The binder described here is a minibinder of 94 residues, and its target is a response regulatory domain-containing protein from Arcobacteraceae, of which the sequence below may be a single domain. Response regulators commonly act as the receiving half of bacterial two-component signaling systems.

The surface that the binder covers is a greasy strip with a basic border. One target helix offers Tyr34, Lys35, Leu38, Ile39 and Leu42; another offers Lys75, Glu76, Leu79, Arg83 and Arg84; and a nearby loop adds Arg68, Arg70 and Phe72. The starting design meets this surface with its second and third helices. On helix 2, Glu44, Asp48 and Asp51 form salt bridges with the target's arginines, while Leu47, Trp54 and Met57 supply nonpolar contact. On helix 3, Glu71 pairs with the target's Lys35, Asp79 with Arg68 and Arg70, and Phe74, Gln82 and Phe85 lie along the strip and the loop.

Structures and outcomes alike were computed from models of the complex, not measured at the bench, so whether any of these designs really binds is unknown.

Target sequence: MQCLIIEDDNYKSEHLQNILQEYFDLSVEIKTAYKSGLIEALKPKYDFILLDMSMLTFDISSQEKGGRPRHFAGKEIMLQMKRRNVLTPVIIITQFENFGEDTEKINLIDLTKQLKDIGYQGYKKTIFYNMTKNEWQDELIETICSIQGDKK
Starting design: MSIEEKIIALPKIVKILEKRYAILEKKVKKNPKKYQQELEDFKEEVLDHADVAWLIMVSDEATEKQAAQAEKLFESFSDILQNIFYLKAVYYNQ

Predicted complex (target, then binder):
Amino acid sequence: MQCLIIEDDNYKSEHLQNILQEYFDLSVEIKTAYKSGLIEALKPKYDFILLDMSMLTFDISSQEKGGRPRHFAGKEIMLQMKRRNVLTPVIIITQFENFGEDTEKINLIDLTKQLKDIGYQGYKKTIFYNMTKNEWQDELIETICSIQGDKK
Amino acid sequence: MSIEEKIIALPKIVKILEKRYAILEKKVKKNPKKYQQELEDFKEEVLDHADVAWLIMVSDEATEKQAAQAEKLFESFSDILQNIFYLKAVYYNQ
């Protein structure tokens, strides 16, 4: 099983990779910027994608990441996948911080609606990442198990 | 149109769409409800041009130079899309 993680936060991507490899026998590819992430997401070689909403435009070096932030990069990637009839399952994993306020929980329902309204058939779920809680991890694992059980 | 003809035309289209976005942004700020559908239609138009740039970028018939030019053009359309997404988030809670 092959997973693509599109995430520019190295701690979060390593944490996600460790969780996945604890529960599943899989290889993980990690892309840390919008452009490299989009190019990779359009390849038909992954069983599912973990996708963040916000990313830098391009990778530079391990010491520096470049370009301006794309705050809706995940939304754009999913829209591009839809327009190209890609079917790869996508799980949005986000610390969606709408300007650092408590309304993130309220906005999660709105975000989920926006992502569903794109109409990408591979969209599975949006999961709120929280480093201090474990409930989202169970939700992630359950969703991946569901993907493995589905025939596309 | 040939790949080279599209590469020559697309930069002008980017500039036209950037100007149209600036006008539409002001309209949305003044009357969000009235211009919501116009913004949605404009997004789809930008995406149609981004698709053209993408197809050149991945074409077996494109030279490396043409693919690099198309990639920069695709990024320019993506920049307009990000502005649209930001505007939708602020004025439509979307």

The first replacement was L47F, on helix 2. In the starting design the binder's Leu47 packed against the target's Leu79 and the side chain of Arg83. The L47F mutant was predicted to bind the target far worse, so the starting design remained the running best. The model no longer placed the binder on the target with confidence, which leaves no reliable contacts to read for Phe47. A likely reason is size: the phenylalanine ring is bulkier than leucine and may not fit the same space.

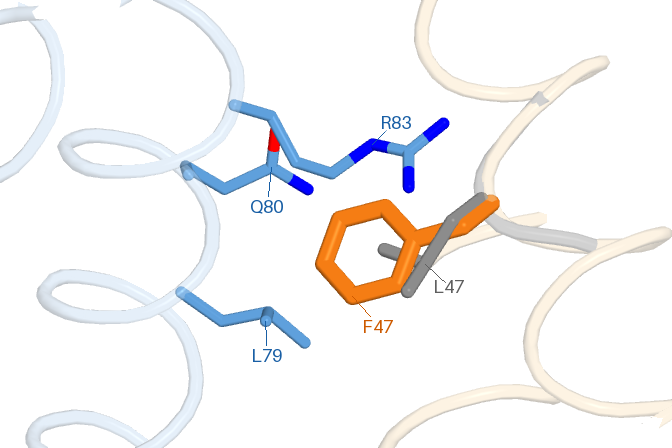
Close-up of L47F, with the variant laid onto the earlier design's pose: the old side chain is gray, the new one orange, and the target's Leu79, Gln80 and Arg83 are blue. Each close-up shows one of several predicted models, with close polar atoms joined by dashes; the text goes by what most predictions agree on, which may be fewer bonds.

Next came W54L, also on helix 2. The binder's Trp54 lay across the target's Leu38, Ile39 and Leu42 and touched Arg84. The replacement seemed to help, with a large predicted gain in binding, and W54L was carried forward as the running best. Leu54 kept contact only with Arg84, while at the far end of the binder Asn93 gained a hydrogen bond to the target's Gln114. Fewer contacts at the position itself do not explain a better result; perhaps the smaller side chain relieved crowding that the broad tryptophan had caused.

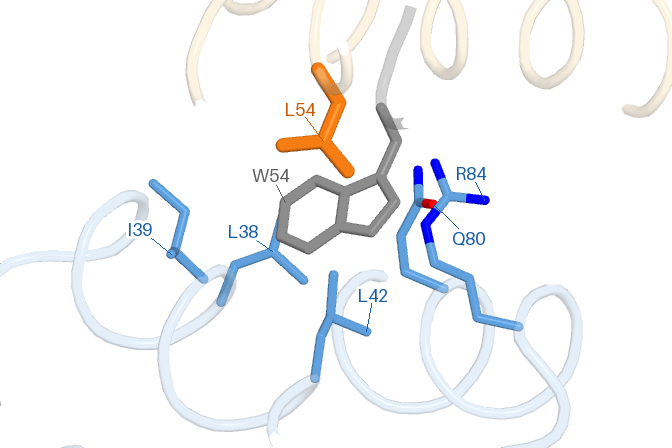
Close-up of W54L, showing the old and new side chains with the target's Leu38, Ile39, Leu42, Gln80 and Arg84.

The same position was then changed again, by L54Y. In the running best, Leu54 rested against the target's Arg84. For this mutant the predicted call was greatly reduced binding, and Leu54 was kept. Tyr54 touched both Leu42 and Arg84, but the whole pose shifted, and contacts elsewhere were lost: the binder's Glu71 no longer met Lys35, and Phe74 no longer packed on Tyr34. A large aromatic side chain was again probably too bulky here, in keeping with the gain seen when tryptophan was removed.

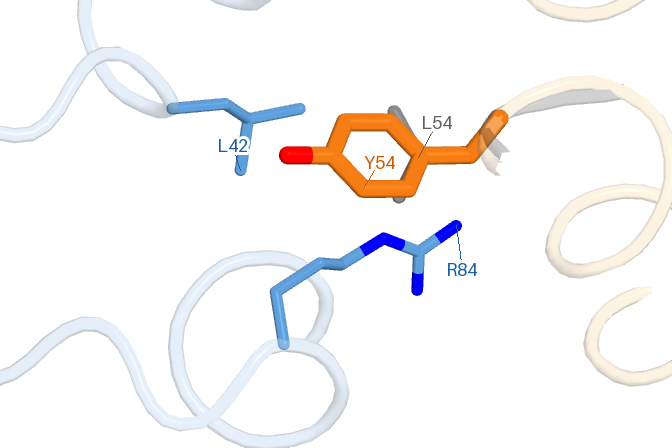
Close-up of L54Y, with the old binder laid onto the new pose, showing the target's Leu42 and Arg84.

Attention moved to helix 3 with F85Y. The binder's Phe85 packed against the target's Phe72, Lys75, Glu76 and Leu79, one of the broadest sets of contacts in the interface. The F85Y mutant was predicted to bind far worse, and the running best was unchanged. Tyr85 still packed on Phe72, Glu76 and Leu79 but lost Lys75, even as Leu54 picked up contact with Leu42. The two side chains differ only by a hydroxyl group, so the likely cost is a polar group placed in a mostly nonpolar contact.

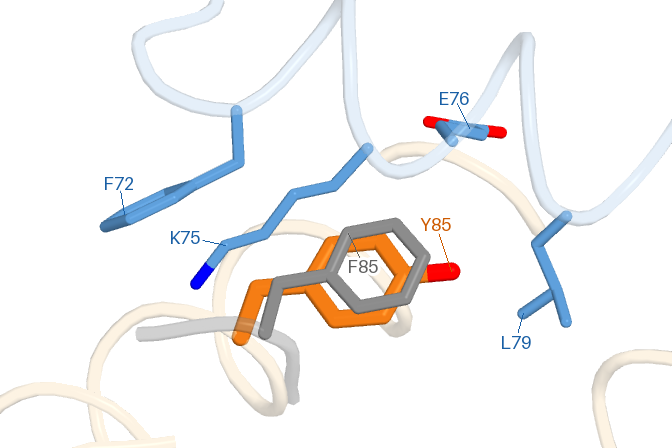
Close-up of F85Y, showing the target's Phe72, Lys75, Glu76 and Leu79.

D79E, on the same helix, kept the negative charge and lengthened the side chain. In the running best the binder's Asp79 formed a salt bridge with the target's Arg70. This replacement seemed to hurt, with a plain predicted loss, and Asp79 stayed. Glu79 made only marginal contact with Arg70. Charge alone was apparently not enough; the extra length may have suited this spot poorly.

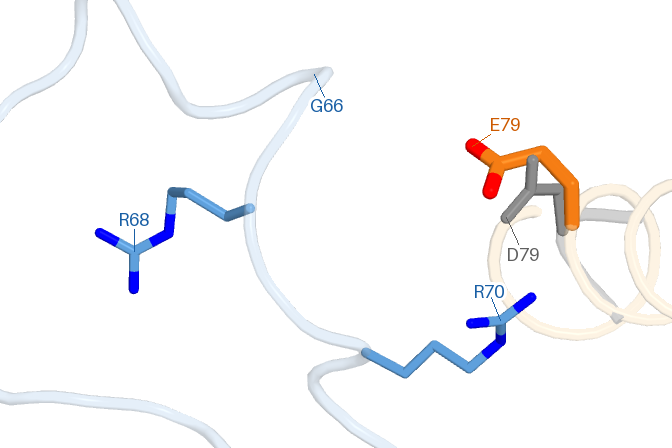
Close-up of D79E, showing the target's Gly66, Arg68 and Arg70.

D79S tested the same position with a small, neutral, polar side chain in place of the one paired with Arg70. The predicted call was reduced binding, again a plain loss, and the running best was retained. Ser79 hardly reached Arg70. New contacts appeared elsewhere, from the binder's Met57 to Lys35, Ala89 to Ile106 and Val90 to Glu104, yet they did not make up the difference. Serine carries no charge to pair with an arginine, which probably accounts for the loss.

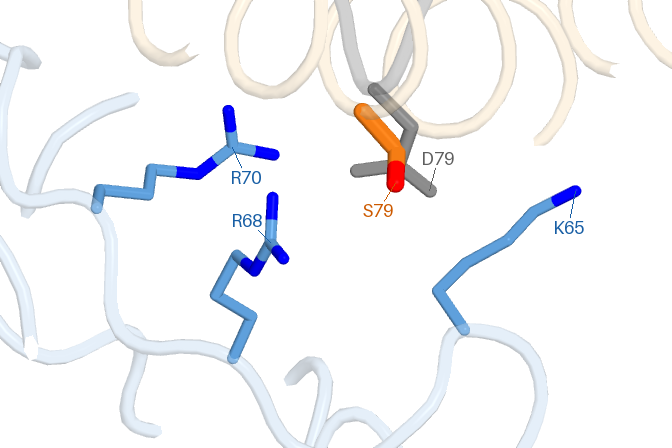
Close-up of D79S, showing the target's Lys65, Arg68 and Arg70.

K43E reversed a charge on helix 2. The binder's Lys43 had no steady contact with the target, though it sat beside Glu44, which reaches Arg83. The K43E mutant was predicted to bind the target better, by a plain margin, and it became the running best, now carrying W54L and K43E together. Glu43 itself only grazed Leu79. Elsewhere, Tyr86 gained contact with Gly100 and Ala89 with Ile106, while the hydrogen bonds from Asn93 to Gln114 and from the backbone of Gln94 to Lys75 were lost, and the binder's Lys88 came close to the target's Lys75, a pairing of like charges. With so little direct contact, the likeliest reason is a general one: a negative charge suits the side of the binder that faces the target's arginines better than a positive one.

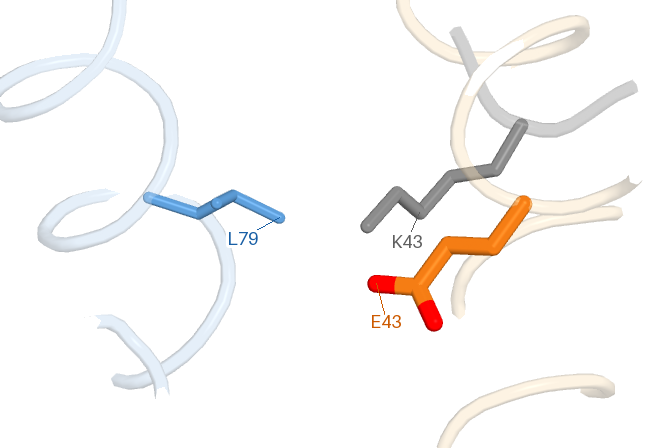
Close-up of K43E, showing the target's Leu79.

D51N, one of the subtlest replacements in size, exchanged an acid for its neutral amide. The binder's Asp51 formed a salt bridge with Arg83. The change seemed to hurt badly, by prediction, and Asp51 was kept. Asn51 made only slight contact with Gln80, Arg83 and Arg84. Leu54 gained contacts with Leu38, Leu42 and Gln80, but Lys29 lost its salt bridge with Glu104, and Tyr86 lost its hydrogen bond to the backbone of Glu104 and its packing on Ile106. Since the shapes are so alike, the missing charge is the probable cause.

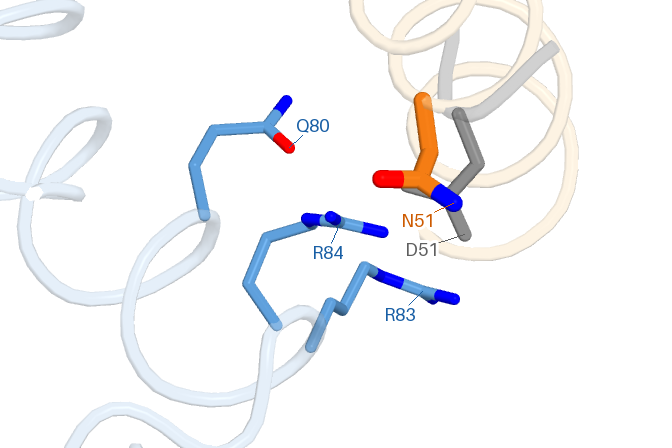
Close-up of D51N, showing the target's Gln80, Arg83 and Arg84.

L47F was then tried again, this time in the new running best, where Leu47 still packed on Leu79 and Arg83. The predicted call was reduced binding, a plain loss rather than the large one seen before, and leucine was retained. Phe47 was now placed with confidence and touched Leu79, Gln80 and Arg83, one residue more than leucine had. Even so, the contacts of Lys29 and Tyr86 with Glu104, and of Tyr86 with Ile106, disappeared. The added bulk again seems the likely problem, since it brought more local contact but no predicted benefit.

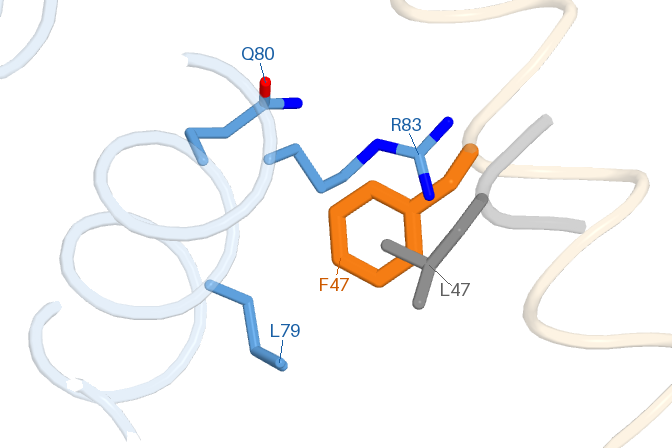
Close-up of L47F in the later design, showing the target's Leu79, Gln80 and Arg83.

Q82E, on helix 3, gave a neutral side chain a negative charge. The binder's Gln82 packed on the target's Phe72 and hydrogen-bonded both to the backbone of Phe72 and to Glu76. The Q82E mutant was predicted to bind far worse, and the running best stood. Glu82 packed on Arg70, His71 and Phe72 and bonded to the backbone of His71 and Phe72, but its bond to Glu76 was gone, as were the contacts of Lys29 and Tyr91 with Glu104. Two acids near each other repel, which probably outweighed the new contacts by the loop.

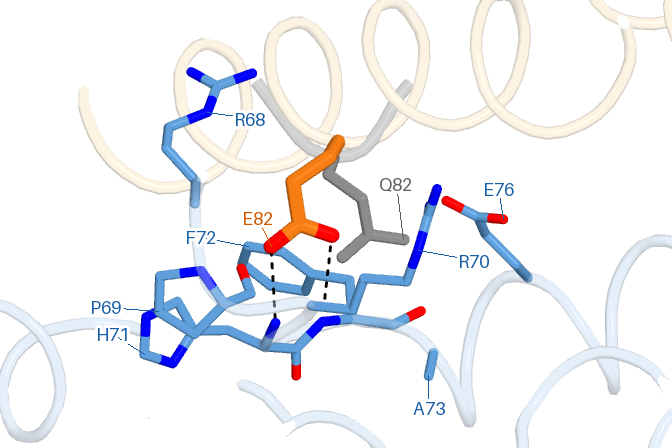
Close-up of Q82E, showing the target's Arg68, Pro69, Arg70, His71, Phe72, Ala73 and Glu76.

F85M returned to the phenylalanine that packs on Phe72, Lys75, Glu76 and Leu79, replacing its ring with a flexible nonpolar chain. The replacement seemed to hurt, with a large predicted loss, and Phe85 remained. Met85 kept Phe72, Lys75 and Glu76 but lost Leu79, and the binder's bonds to Glu104 from Lys29, Tyr86 and Tyr91 were lost as well. Methionine is nonpolar too, so greasiness alone was evidently insufficient; the flat, rigid ring probably fills this site better.

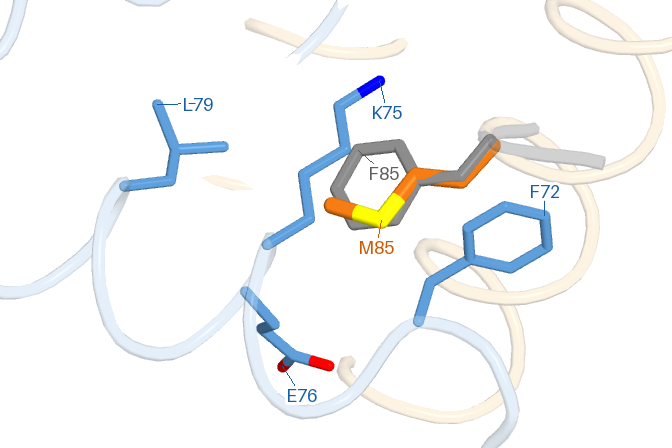
Close-up of F85M, showing the target's Phe72, Lys75, Glu76 and Leu79.

N93V altered the loop near the binder's end, where Asn93 hydrogen-bonded to the backbone of the target's Asp110. The predicted call was reduced binding, a plain loss, and asparagine was kept. Val93 packed on Asp110 and Gln114, and the same three bonds to Glu104 were lost. Valine's side chain cannot form hydrogen bonds, so nonpolar contact probably replaced a polar one at a poor rate of exchange.

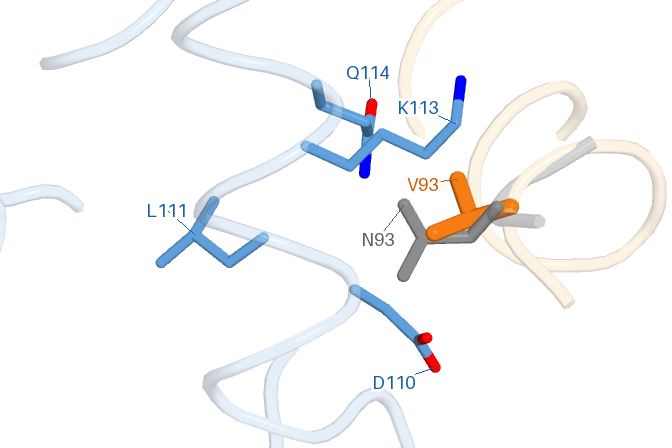
Close-up of N93V, showing the target's Asp110, Leu111, Lys113 and Gln114.

E44D shortened an acid on helix 2. The binder's Glu44 formed a salt bridge with Arg83. The E44D mutant was predicted to bind far worse, and the running best was unchanged. Asp44 had no steady contact with the target, and Lys29 and Tyr91 lost Glu104. The charge was the same, so the shorter side chain most likely failed to reach the arginine.

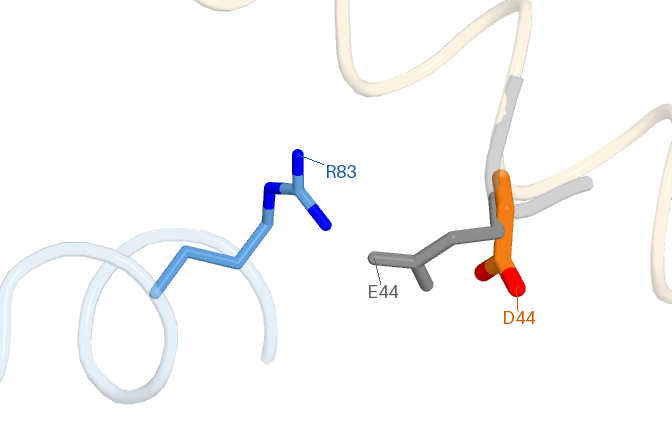
Close-up of E44D, showing the target's Arg83.

L81G, on helix 3, removed a side chain that had only a faint contact with the target's Glu76. The change seemed to hurt severely, by prediction, and Leu81 stayed. No trustworthy placement on the target was obtained, so the contacts cannot explain the result. Glycine is flexible and tends to weaken helices, which may have disturbed the binder itself.

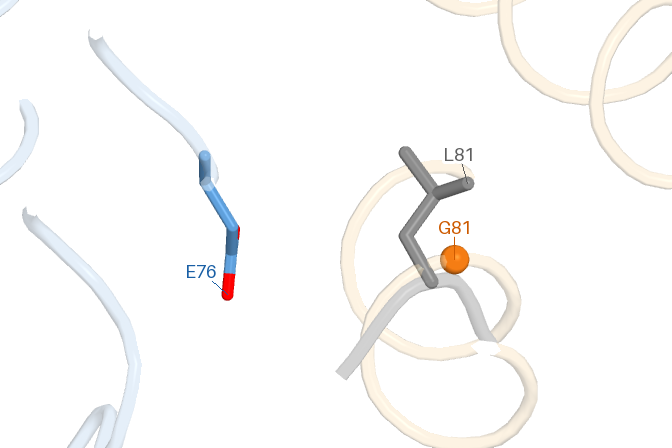
Close-up of L81G, showing the target's Glu76.

D79P went back to the aspartate paired with Arg70. The predicted call was greatly reduced binding, and the running best was kept. Pro79 packed on Arg68 instead. Although Met57 gained Lys35, Phe74 gained Gln80 and the backbone of Phe85 bonded to Gln114, the binder lost the bond from Ser78 to Arg70, the one from Gln82 to the backbone of Phe72, and the Lys29 salt bridge. Proline both removes the charge and disrupts helices, and either effect could have contributed.

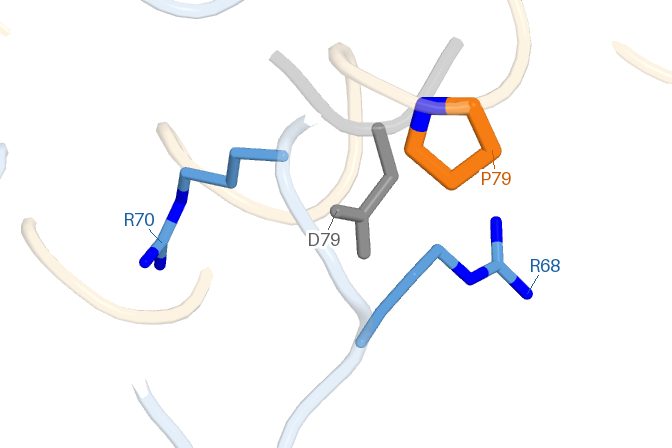
Close-up of D79P, showing the target's Arg68 and Arg70.

D79L put a nonpolar side chain at the same place, again giving up the salt bridge with Arg70. The D79L mutant was predicted to bind worse, by a plain margin, and aspartate was retained. Leu79 packed on Arg68, while Lys29 and Tyr86 lost Glu104 and Tyr86 lost Gly100. Contact with an arginine's side chain probably does not replace pairing with its charge.

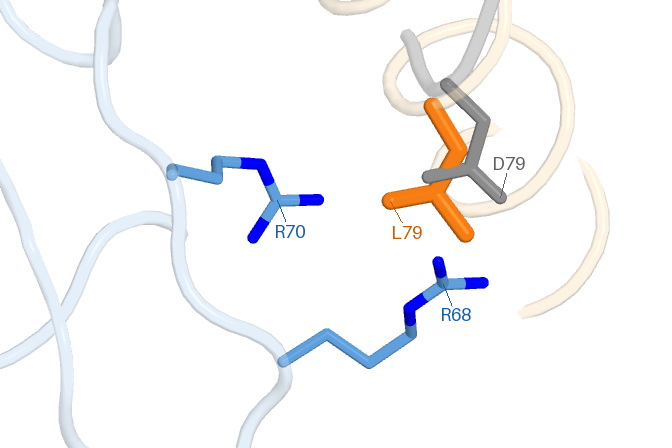
Close-up of D79L, showing the target's Arg68 and Arg70.

The overall best was therefore the design carrying K43E/W54L, predicted to bind far better than the starting design.

Final design: MSIEEKIIALPKIVKILEKRYAILEKKVKKNPKKYQQELEDFEEEVLDHADVALLIMVSDEATEKQAAQAEKLFESFSDILQNIFYLKAVYYNQ

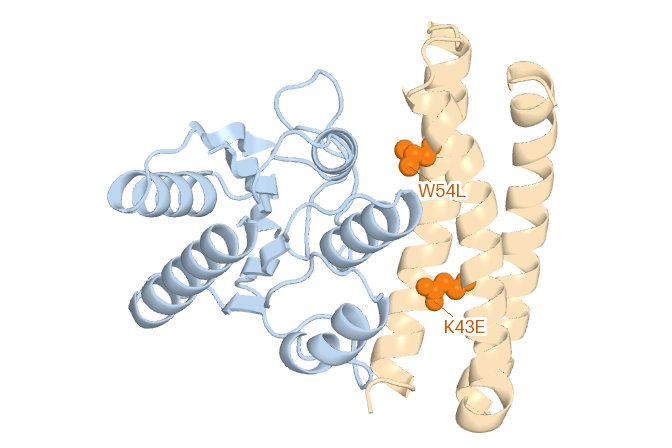
The whole final complex, with the target pale blue, the binder pale orange, and the side chains that differ from the start shown as orange spheres.

What this target wants, as far as the predictions go, is a binder with acids set precisely against its basic residues. Glu44 and Asp51 both serve Arg83, and they were not interchangeable in kind: position 44 favored the longer acid over the shorter, and position 51 needed its charge. Position 79, facing Arg70, favored aspartate over glutamate, serine, proline and leucine. A negative charge at position 43 was also favored, though its faint contact leaves the reason uncertain.

The nonpolar positions were as particular. Position 85 favored phenylalanine, with neither an added hydroxyl nor a flexible chain in its place. Positions 47 and 54 favored leucine over the aromatic residues tried, even where those made more contacts. Position 82 favored a neutral side chain able to hydrogen-bond beside Glu76, and position 93 a polar one near Asp110. Leu81 is best left alone, probably for the sake of the helix.

The predictions thus advise against bulky rings on helix 2 at positions 47 and 54, neutral replacements for the paired acids, a new acid beside Glu76, and glycine or proline within helix 3. Contacts with Glu104 were often lost in the weaker mutants, but no replacement tested them directly, so their own importance remains open. Above all, a count of contacts was a poor guide here: the fit and charge of each side chain mattered more.